# Nanobody substitutions against a bacterial TfoX/Sxy family protein

A phenylalanine in a loop of the target, a bacterial TfoX/Sxy family protein, was the landmark of the site: all three CDRs of the starting nanobody touched it. The structures and every gain or loss in binding came from computation, and none was checked by experiment.

Target sequence: MAQAPDSDFIAHLLEMLEPLGGVSAKRMFGGHGFFRDGLMFGLVADGVFYLKVDQENAADFEEKGLPPFSYEKKDGKVFAMSYRQCPEEALESPLVMKRWAAAAFEAAMRAKQKSPKKPSRTPRNSKP

Starting nanobody: QVQLVESGGGSAQPGGSLRLSCAVSGSTFNVFGLGWFRQAPGKQRELVARIIRIGDEINYADSVKGRFTISRDNGWNTVYLQSNSLKPEDSAVYYCNVLWLYWRTKKGEDYWGQGTQVTVSS

Computed backbone of the complex, before any changes:
């Protein structure tokens, strides 16, 4: 079978992500995007699973030396995305995955709340 | 080869609107970002708006925030720029941009359309 190994890996990831609930994978760009409630919180590119990161959850990734998804342009400049490699222990345990993926989903929700650039208009929230 | 075709440029009066479209030909497997840049005579090309495929992260130039809206189709074949409340300083050639990513090597390249003129009369 000349099927790309990604299909088996995607199925495995969906099993590990089952405790988070409501996760779907969609073929996108050079891999797969992982979504919950219409928000992308993870991606697979070239056989590696990455999780959405922001200021709130970055320390956990930095402690483990988990690199960001990054790319290089022709001038040699390197650009890093706000996604970091999923720790290996999460790939083997649904309970561990739930913790890491839930934090990634929270980061995705925070990113949605900041876009577009508008002040808060919710009257019941405290003002800055 | 990536081919980009812009449309929707033209003339508008101040306060008017134009909707720019750009179609990406061929497979979108490598499309990592879609965006718009513009260049006025005697000035450098500048970012107007860009969507990055990972997470649909959107960036706008400060000069267009609240007036321009970038969007794309579900398949990443087409990017749009809804340009409202146009001002004479928005007059420029608008270029569609694709950030093309070779996923295996993590190499990125910018590809550009031919450009479409937007002219806002005084």
């Amino acid at each position: 079978m000349a099927q790309a190994p990604d299909s088996d890996f995607i199925a495995h990831l969906l099993e590990m992500l089952e405790p988070l609930g409501g996760v779907s994978a969609k073929r996108m760009f050079g891999g797969h995007g992982f979504f919950r409630d219409g928000l992308m919180f993870g991606l697979v590119a070239d056989g590696v699973f990455y999780l959405k990161v922001d200021q709130e959850n970055a320390a956990d990734f930095e402690e483990k030396g988990l690199p960001p998804f990054s790319y290089e342009k022709k001038d040699g400049k390197v650009f890093a995305m706000s996604y970091r490699q999923c720790p290996e222990e999460a790939l083997e345990s649904p309970l561990v995955m739930k913790r890491w993926a839930a934090a990634a989903f929270e980061a995705a929700m925070r990113a949605k709340q900041k876009s577009p650039k508008k002040p808060s208009r919710t009257p019941r929230n405290s003002k800055p | 080869q990536v081919q980009l075709v812009e449309s929707g440029g033209g003339s508008a009066q101040p306060g008017g609107s134009l909707r720019l479209s750009c179609a990406v030909s061929g497979s979108t497997f490598n499309v990592f970002g879609l965006g718009w840049f513009r260049q006025a005579p005697g000035k450098q090309r500048e970012l107007v708006a860009r969507i990055i495929r990972i997470g649909d992260e959107i960036n706008y130039a400060d000069s267009v925030k609240g007036r321009f809206t970038i969007s794309r189709d579900n398949g990443w074949n087409t990017v749009y720029l809804q340009s409202n409340s146009l001002k004479p300083e928005d007059s420029a050639v608008y270029y569609c941009n694709v950030l093309w990513l070779y996923w295996r090597t993590k190499k990125g390249e910018d590809y550009w359309g031919q450009g479409t003129q937007v002219t806002v009369s005084s």

Residues were numbered sequentially along each chain, with no antibody numbering scheme. The landmark was target F29, and the binder happened to have an F29 of its own in CDR1. At the start, CDR2 lay against a largely hydrophobic patch that included target M40, M81 and Y83, while CDR3 reached along target F69, Y71, E72, K73 and K74. Each trial was built on and compared with the working design, the best design up to that point.

Trial 1. The takeaway for G108P was that predicted binding deteriorated sharply. Binder G108, in CDR3, had made a backbone-to-backbone hydrogen bond with E72 in a target strand, and the variant could not be placed reliably on the target. Proline lacks an amide hydrogen and restricts the backbone, so it probably suited such close main-chain pairing poorly. The starting nanobody remained the working design.

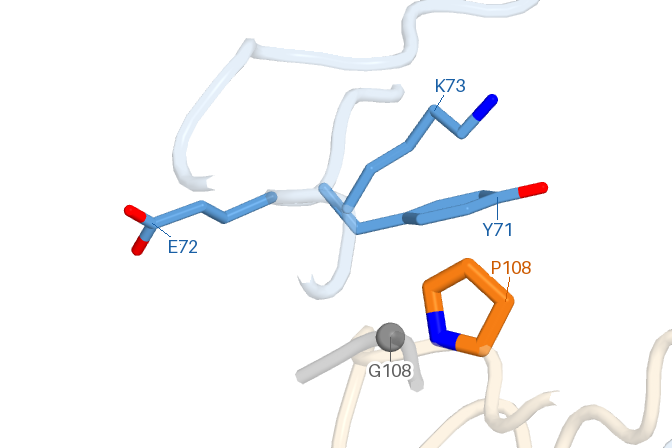
G108P near target Y71, E72 and K73, with the old side chain in gray, the new one in orange and target residues in blue. The close-ups each come from a single predicted structure, whose polar contacts are dashed; the discussion ignores those that don't recur across predictions.

Trial 2. Within the binder, the I52V change left predicted affinity about the same. Binder I52, in CDR2, had packed against target M81, which the shorter valine only grazed. That contact apparently contributed little, and the working design kept its isoleucine.

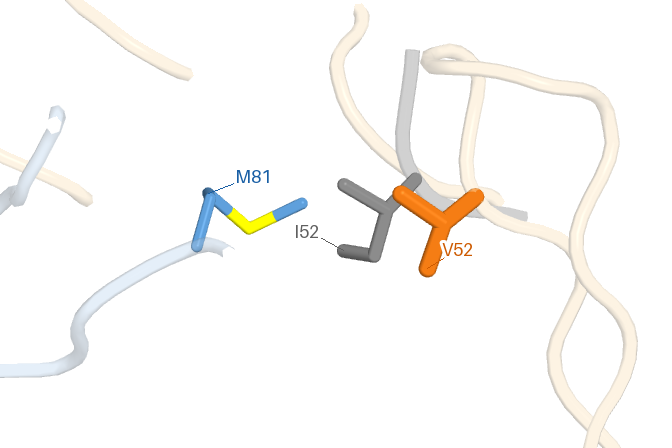
I52V beside target M81.

Trial 3. Against the target, the D110E variant was predicted to perform far worse than the working design. Binder D110, in CDR3, had formed a salt bridge with target K73, and with glutamate no dependable complex emerged. Because the charge was unchanged, the extra methylene was the likely problem, perhaps misplacing the carboxylate or disturbing the loop. D110 stayed.

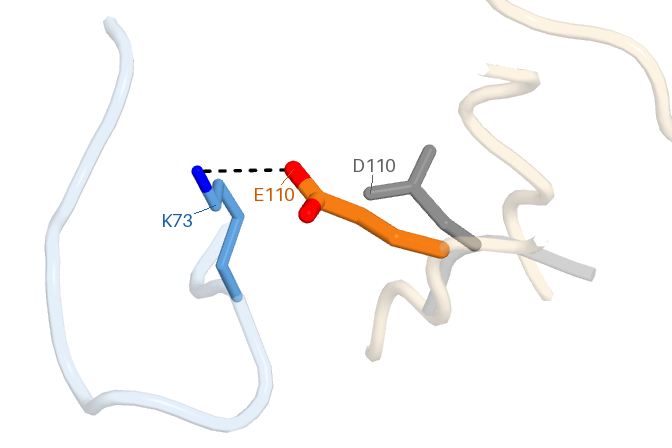
D110E beside target K73.

Trial 4. Introducing G55D into the binder raised its predicted affinity. The CDR2 glycine had only brushed target M40 and Y83. Aspartate packed against both, hydrogen-bonded to Y83 and formed a salt bridge with target K52, so the gain plausibly came from placing a carboxylate beside a donor and a positive charge. The binder also shifted, bringing its F32, I52 and L99 onto target F79, while its F29 left target F29 and G30. This variant became the working design.

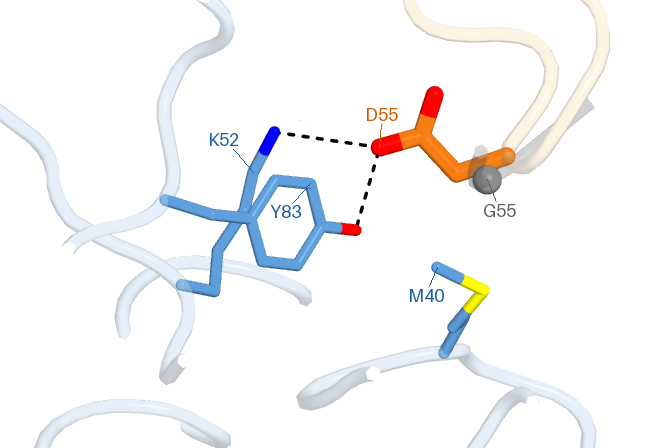
G55D among target M40, K52 and Y83.

Trial 5. G108S gave a worse binder in the prediction. In the working design, the G108 backbone hydrogen-bonded to both target E72 and K74. Serine kept the E72 bond and added a side-chain bond to that residue's backbone, but lost the link to K74. The binder moved, giving up packing on target F79 and bringing its R50 near the like-charged target K73. Even a small side chain seemed to upset the fit, and glycine was retained.

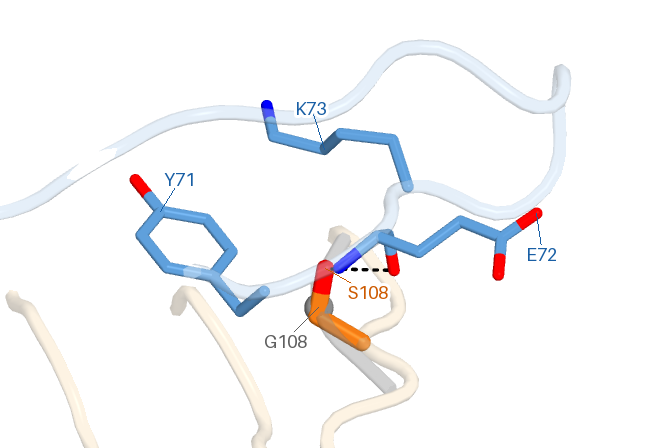
G108S near target Y71, E72 and K73.

Trial 6. For R53G, the upshot was a decline in predicted binding. Binder R53, in CDR2, had packed on target F29, as arginine's long chain and flat end group can on an aromatic ring. Glycine hardly reached it. In the shifted complex, binder F29 gained backbone hydrogen bonds to target F29 and G30, but packing on target F79 and M40 was reduced. The new bonds apparently did not make up the loss, and R53 was kept.

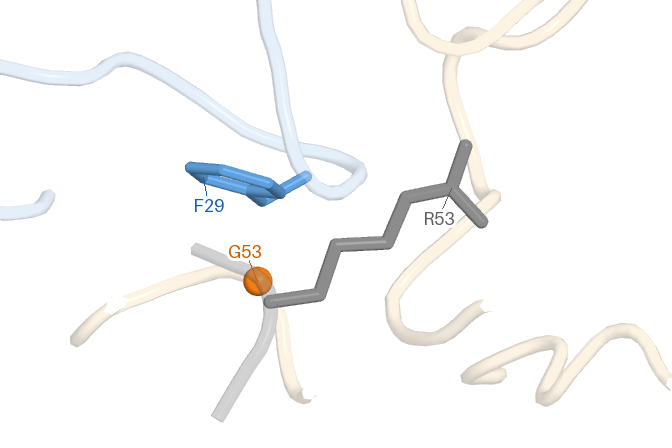
R53G beside target F29.

Trial 7. The G108E change greatly decreased the binder's predicted affinity. Where glycine had paired with the backbone of target E72 and K74, glutamate yielded no credible binding mode. Repulsion from E72 may have contributed, but uncharged proline and serine had also lost ground, which pointed to a need for glycine's small size or backbone freedom. The substitution was dropped.

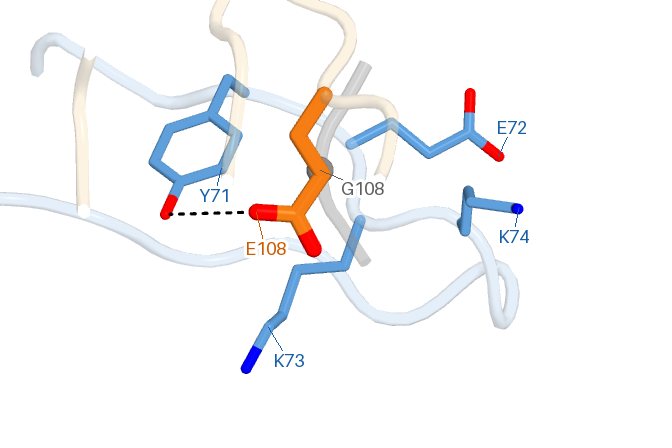
G108E near target Y71, E72, K73 and K74.

Trial 8. The Y102N variant outperformed the working design in the prediction. Binder Y102, in CDR3, had made no lasting contact, and asparagine only skimmed target F29 and G30. The larger change was next door: as the binder resettled, its W103 gained packing on target M28 and a backbone hydrogen bond with target F29. Binder F32 moved from target Y71 and F79 onto F29. The smaller residue may have helped indirectly, by letting the tryptophan seat more fully. Y102N was carried forward alongside G55D.

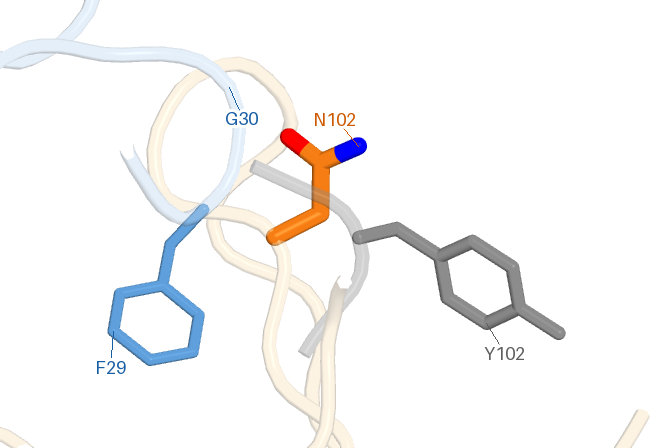
Y102N near target F29 and G30, with the old binder laid onto the new pose.

Trial 9. Introducing I54V/I58V/L101Y/W103F lowered predicted affinity steeply. In CDR2, I54 had packed on target M40 and Y83, and I58 had lightly touched the target's tail. In CDR3, L101 had rested on target Y71, and W103 had filled a pocket lined by target M28, F29, G31, H32, M40, L43, A45 and F69. The variant had no trustworthy placement. Shrinking the tryptophan was a plausible cause, but this trial could not separate the substitutions, and none was kept.

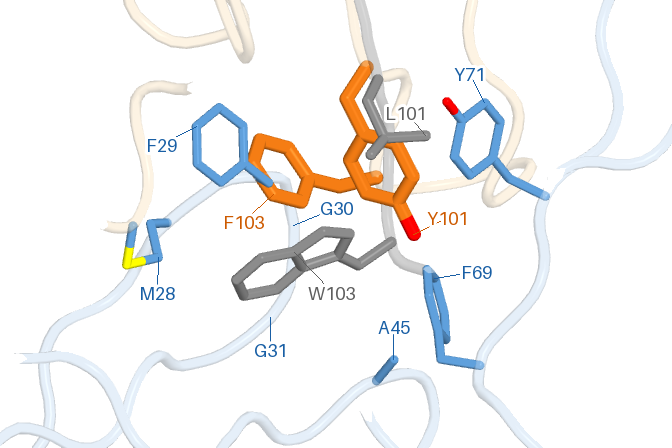
W103F and L101Y laid onto the earlier design's pose, with target M28, F29, G30, G31, A45, F69 and Y71.

Trial 10. N102K made for a much worse predicted binder. Lysine lost asparagine's light touch on target F29 and G30, and the binder shifted. Its W103 lost packing on target M28 and H32, along with the backbone bond to target F29. Salt bridges from binder D55 and E57 to target K52 appeared but did not compensate. Like tyrosine, lysine may have been too large to let W103 settle, and N102 stayed.

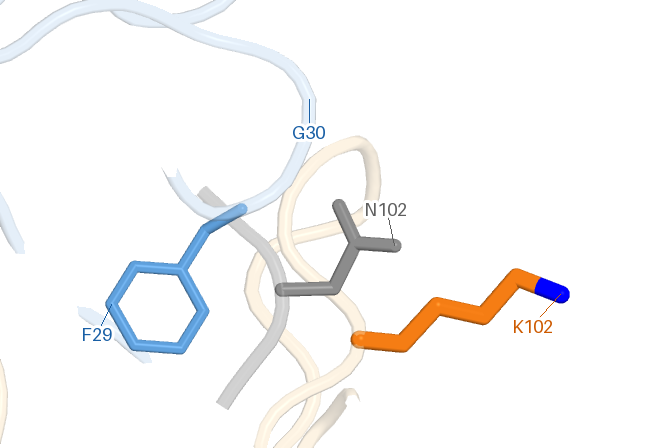
N102K near target F29 and G30.

Trial 11. The takeaway for F32H/E57I/I58T/R104K was that predicted binding improved. In CDR1, histidine preserved the phenylalanine's packing on target F29 and M81. In CDR2, E57 had only grazed target S115, whereas isoleucine packed on A111 in a target helix, and T58 gave up the faint contacts of I58 with the tail. In CDR3, R104 had brushed several residues, while lysine settled against target D46. A nonpolar contact with alanine and a positive charge near aspartate both made chemical sense, but no single substitution could be credited. All four entered the working design.

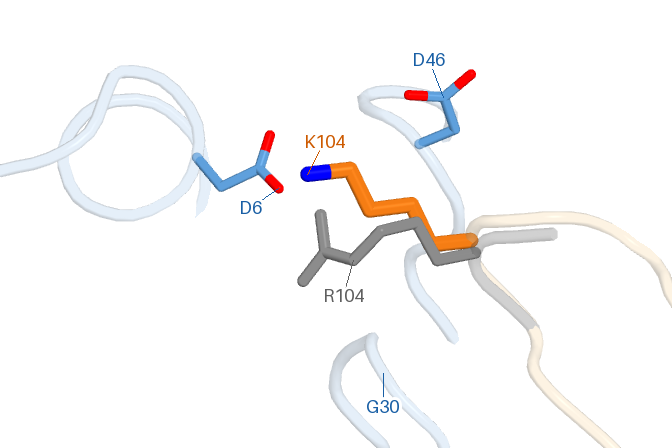
R104K near target D6, G30 and D46.

Trial 12. On its own, the W103F change cut predicted affinity heavily. Phenylalanine kept the backbone bond to target F29 and still packed on F29, G31, L43, A45 and F69, but no longer reached M28, H32, G33 or M40. Binder K104 also came off target D46, and binder K106 off target Y71. A single ring seemed too small for the pocket, so tryptophan was retained.

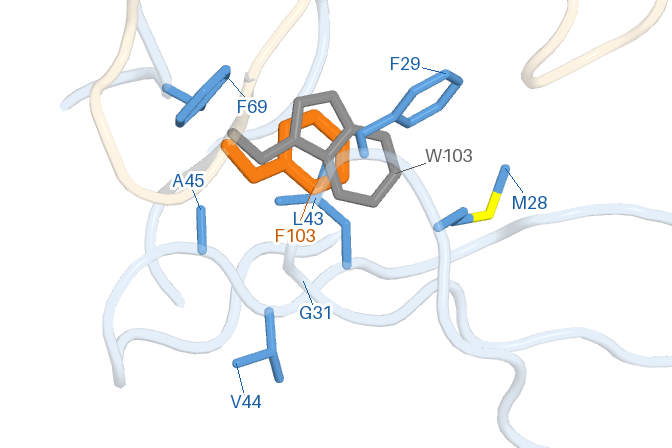
W103F among target M28, F29, G31, L43, V44, A45 and F69.

Trial 13. The G108D variant was predicted to fall far short of the working design. Glycine had held its backbone bond to target E72, while the aspartate variant produced no convincing complex. An acid shorter than glutamate thus did not solve the problem, consistent with a position that disfavored side chains generally. G108 remained.

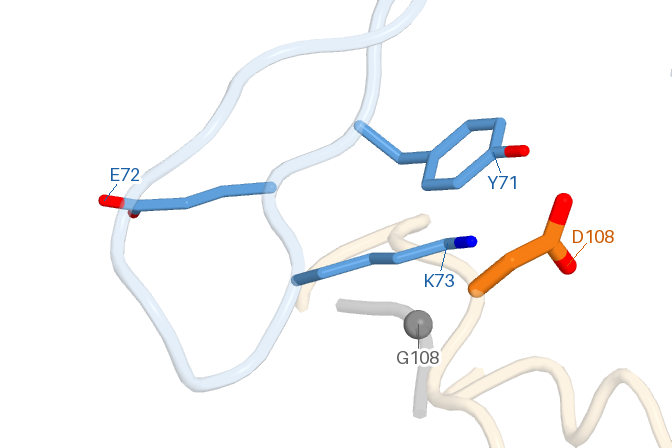
G108D laid onto the earlier design's pose, near target Y71, E72 and K73.

Trial 14. Putting W103T into the binder greatly lowered its predicted affinity. Threonine kept the main-chain bond to target F29 and added hydrogen bonds to the backbone of target F29 and G31, but its packing shrank to F29, A45 and F69. The binder shifted, and its K104 and K106 again lost their packing on target D46 and Y71. Polar bonds apparently could not replace the buried surface of the indole, and the substitution was discarded.

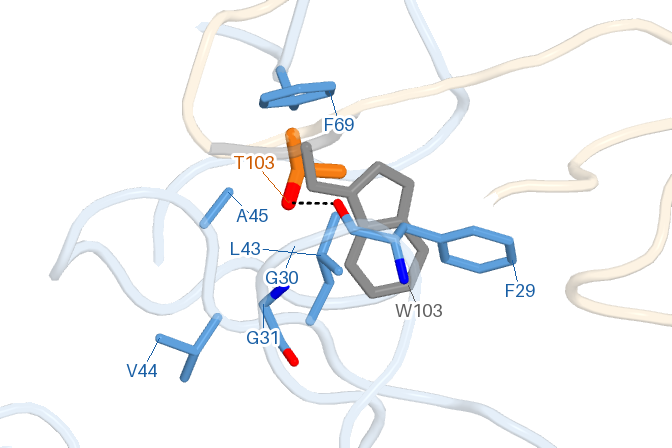
W103T among target F29, G30, G31, L43, V44, A45 and F69.

Trial 15. L99W yielded a far poorer binder by prediction. Binder L99, in CDR3, had made only glancing contact with target Y71 and K73. Tryptophan packed on Y71, but the binder moved: its F29 left target M28, I54 left target Y83, and I57 left target A111. New hydrogen bonds to target Y50 and K74 did not offset this. The bulky ring probably bought a local contact at the expense of the wider fit, and leucine stayed.

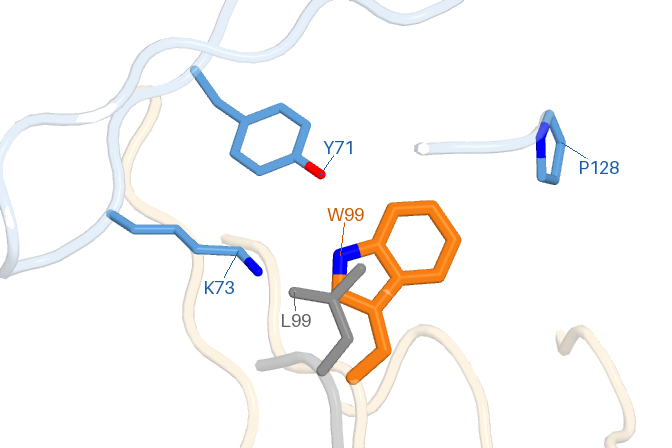
L99W with target Y71, K73 and P128.

Trial 16. With F29M/N102F/K104F/G108Q, the upshot was a severe drop in predicted binding. Binder F29 had packed on target M28 and F29, N102 had skimmed the target loop, K104 had lain against target D46, and G108 had bonded to target E72. No reliable complex was obtained. Losing G108 and enlarging residue 102 both echoed earlier setbacks, though the individual effects could not be told apart. The working design was unchanged.

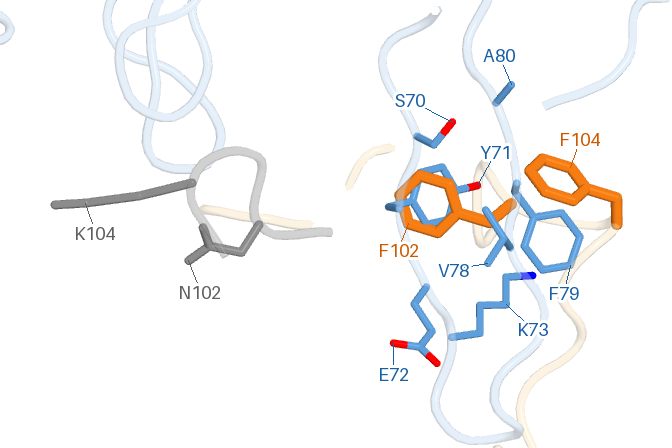
K104F and N102F laid onto the earlier design's pose, with target S70, Y71, E72, K73, V78, F79 and A80.

The best design overall came from trial 11 and carried F32H/G55D/E57I/I58T/Y102N/R104K. It was predicted to bind far better than the starting nanobody, and its interface was modelled with confidence.

Final nanobody: QVQLVESGGGSAQPGGSLRLSCAVSGSTFNVHGLGWFRQAPGKQRELVARIIRIDDITNYADSVKGRFTISRDNGWNTVYLQSNSLKPEDSAVYYCNVLWLNWKTKKGEDYWGQGTQVTVSS

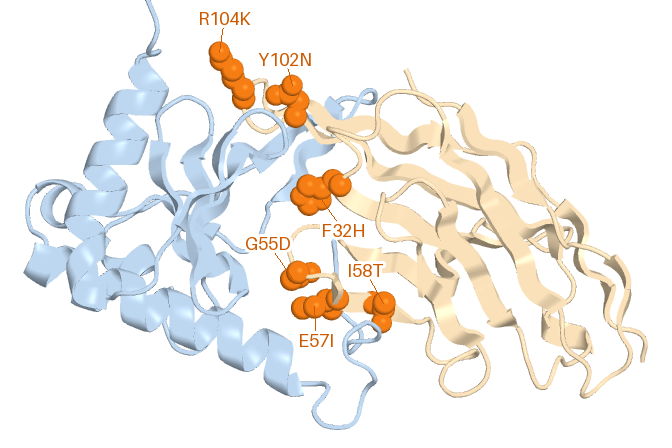
The final complex, with the target in pale blue, the binder in pale orange and side chains that differ from the start as orange spheres.

Above all, the predictions favored two CDR3 anchors. One was tryptophan at binder position 103, filling the pocket between the target's F29 loop and M40, L43, A45 and F69, with a compact asparagine beside it at 102. The other was the stretch along target Y71 to K74: glycine at 108 for backbone pairing with E72, aspartate at 110 for K73, and binder K107 and E109 meeting opposite charges on target E72 and K74.

Around these anchors, the models favored keeping binder R53 against target F29, where binder F29, H32 and I54 also packed. Aspartate at 55 helped when introduced, although its contacts did not persist in the final interface. Isoleucine at 57 and lysine at 104 were supported only as part of a group, and position 52 tolerated valine. The predictions argued against any of the tested replacements for G108, a smaller residue at 103, a longer acid at 110, tyrosine or lysine at 102, and tryptophan at 99.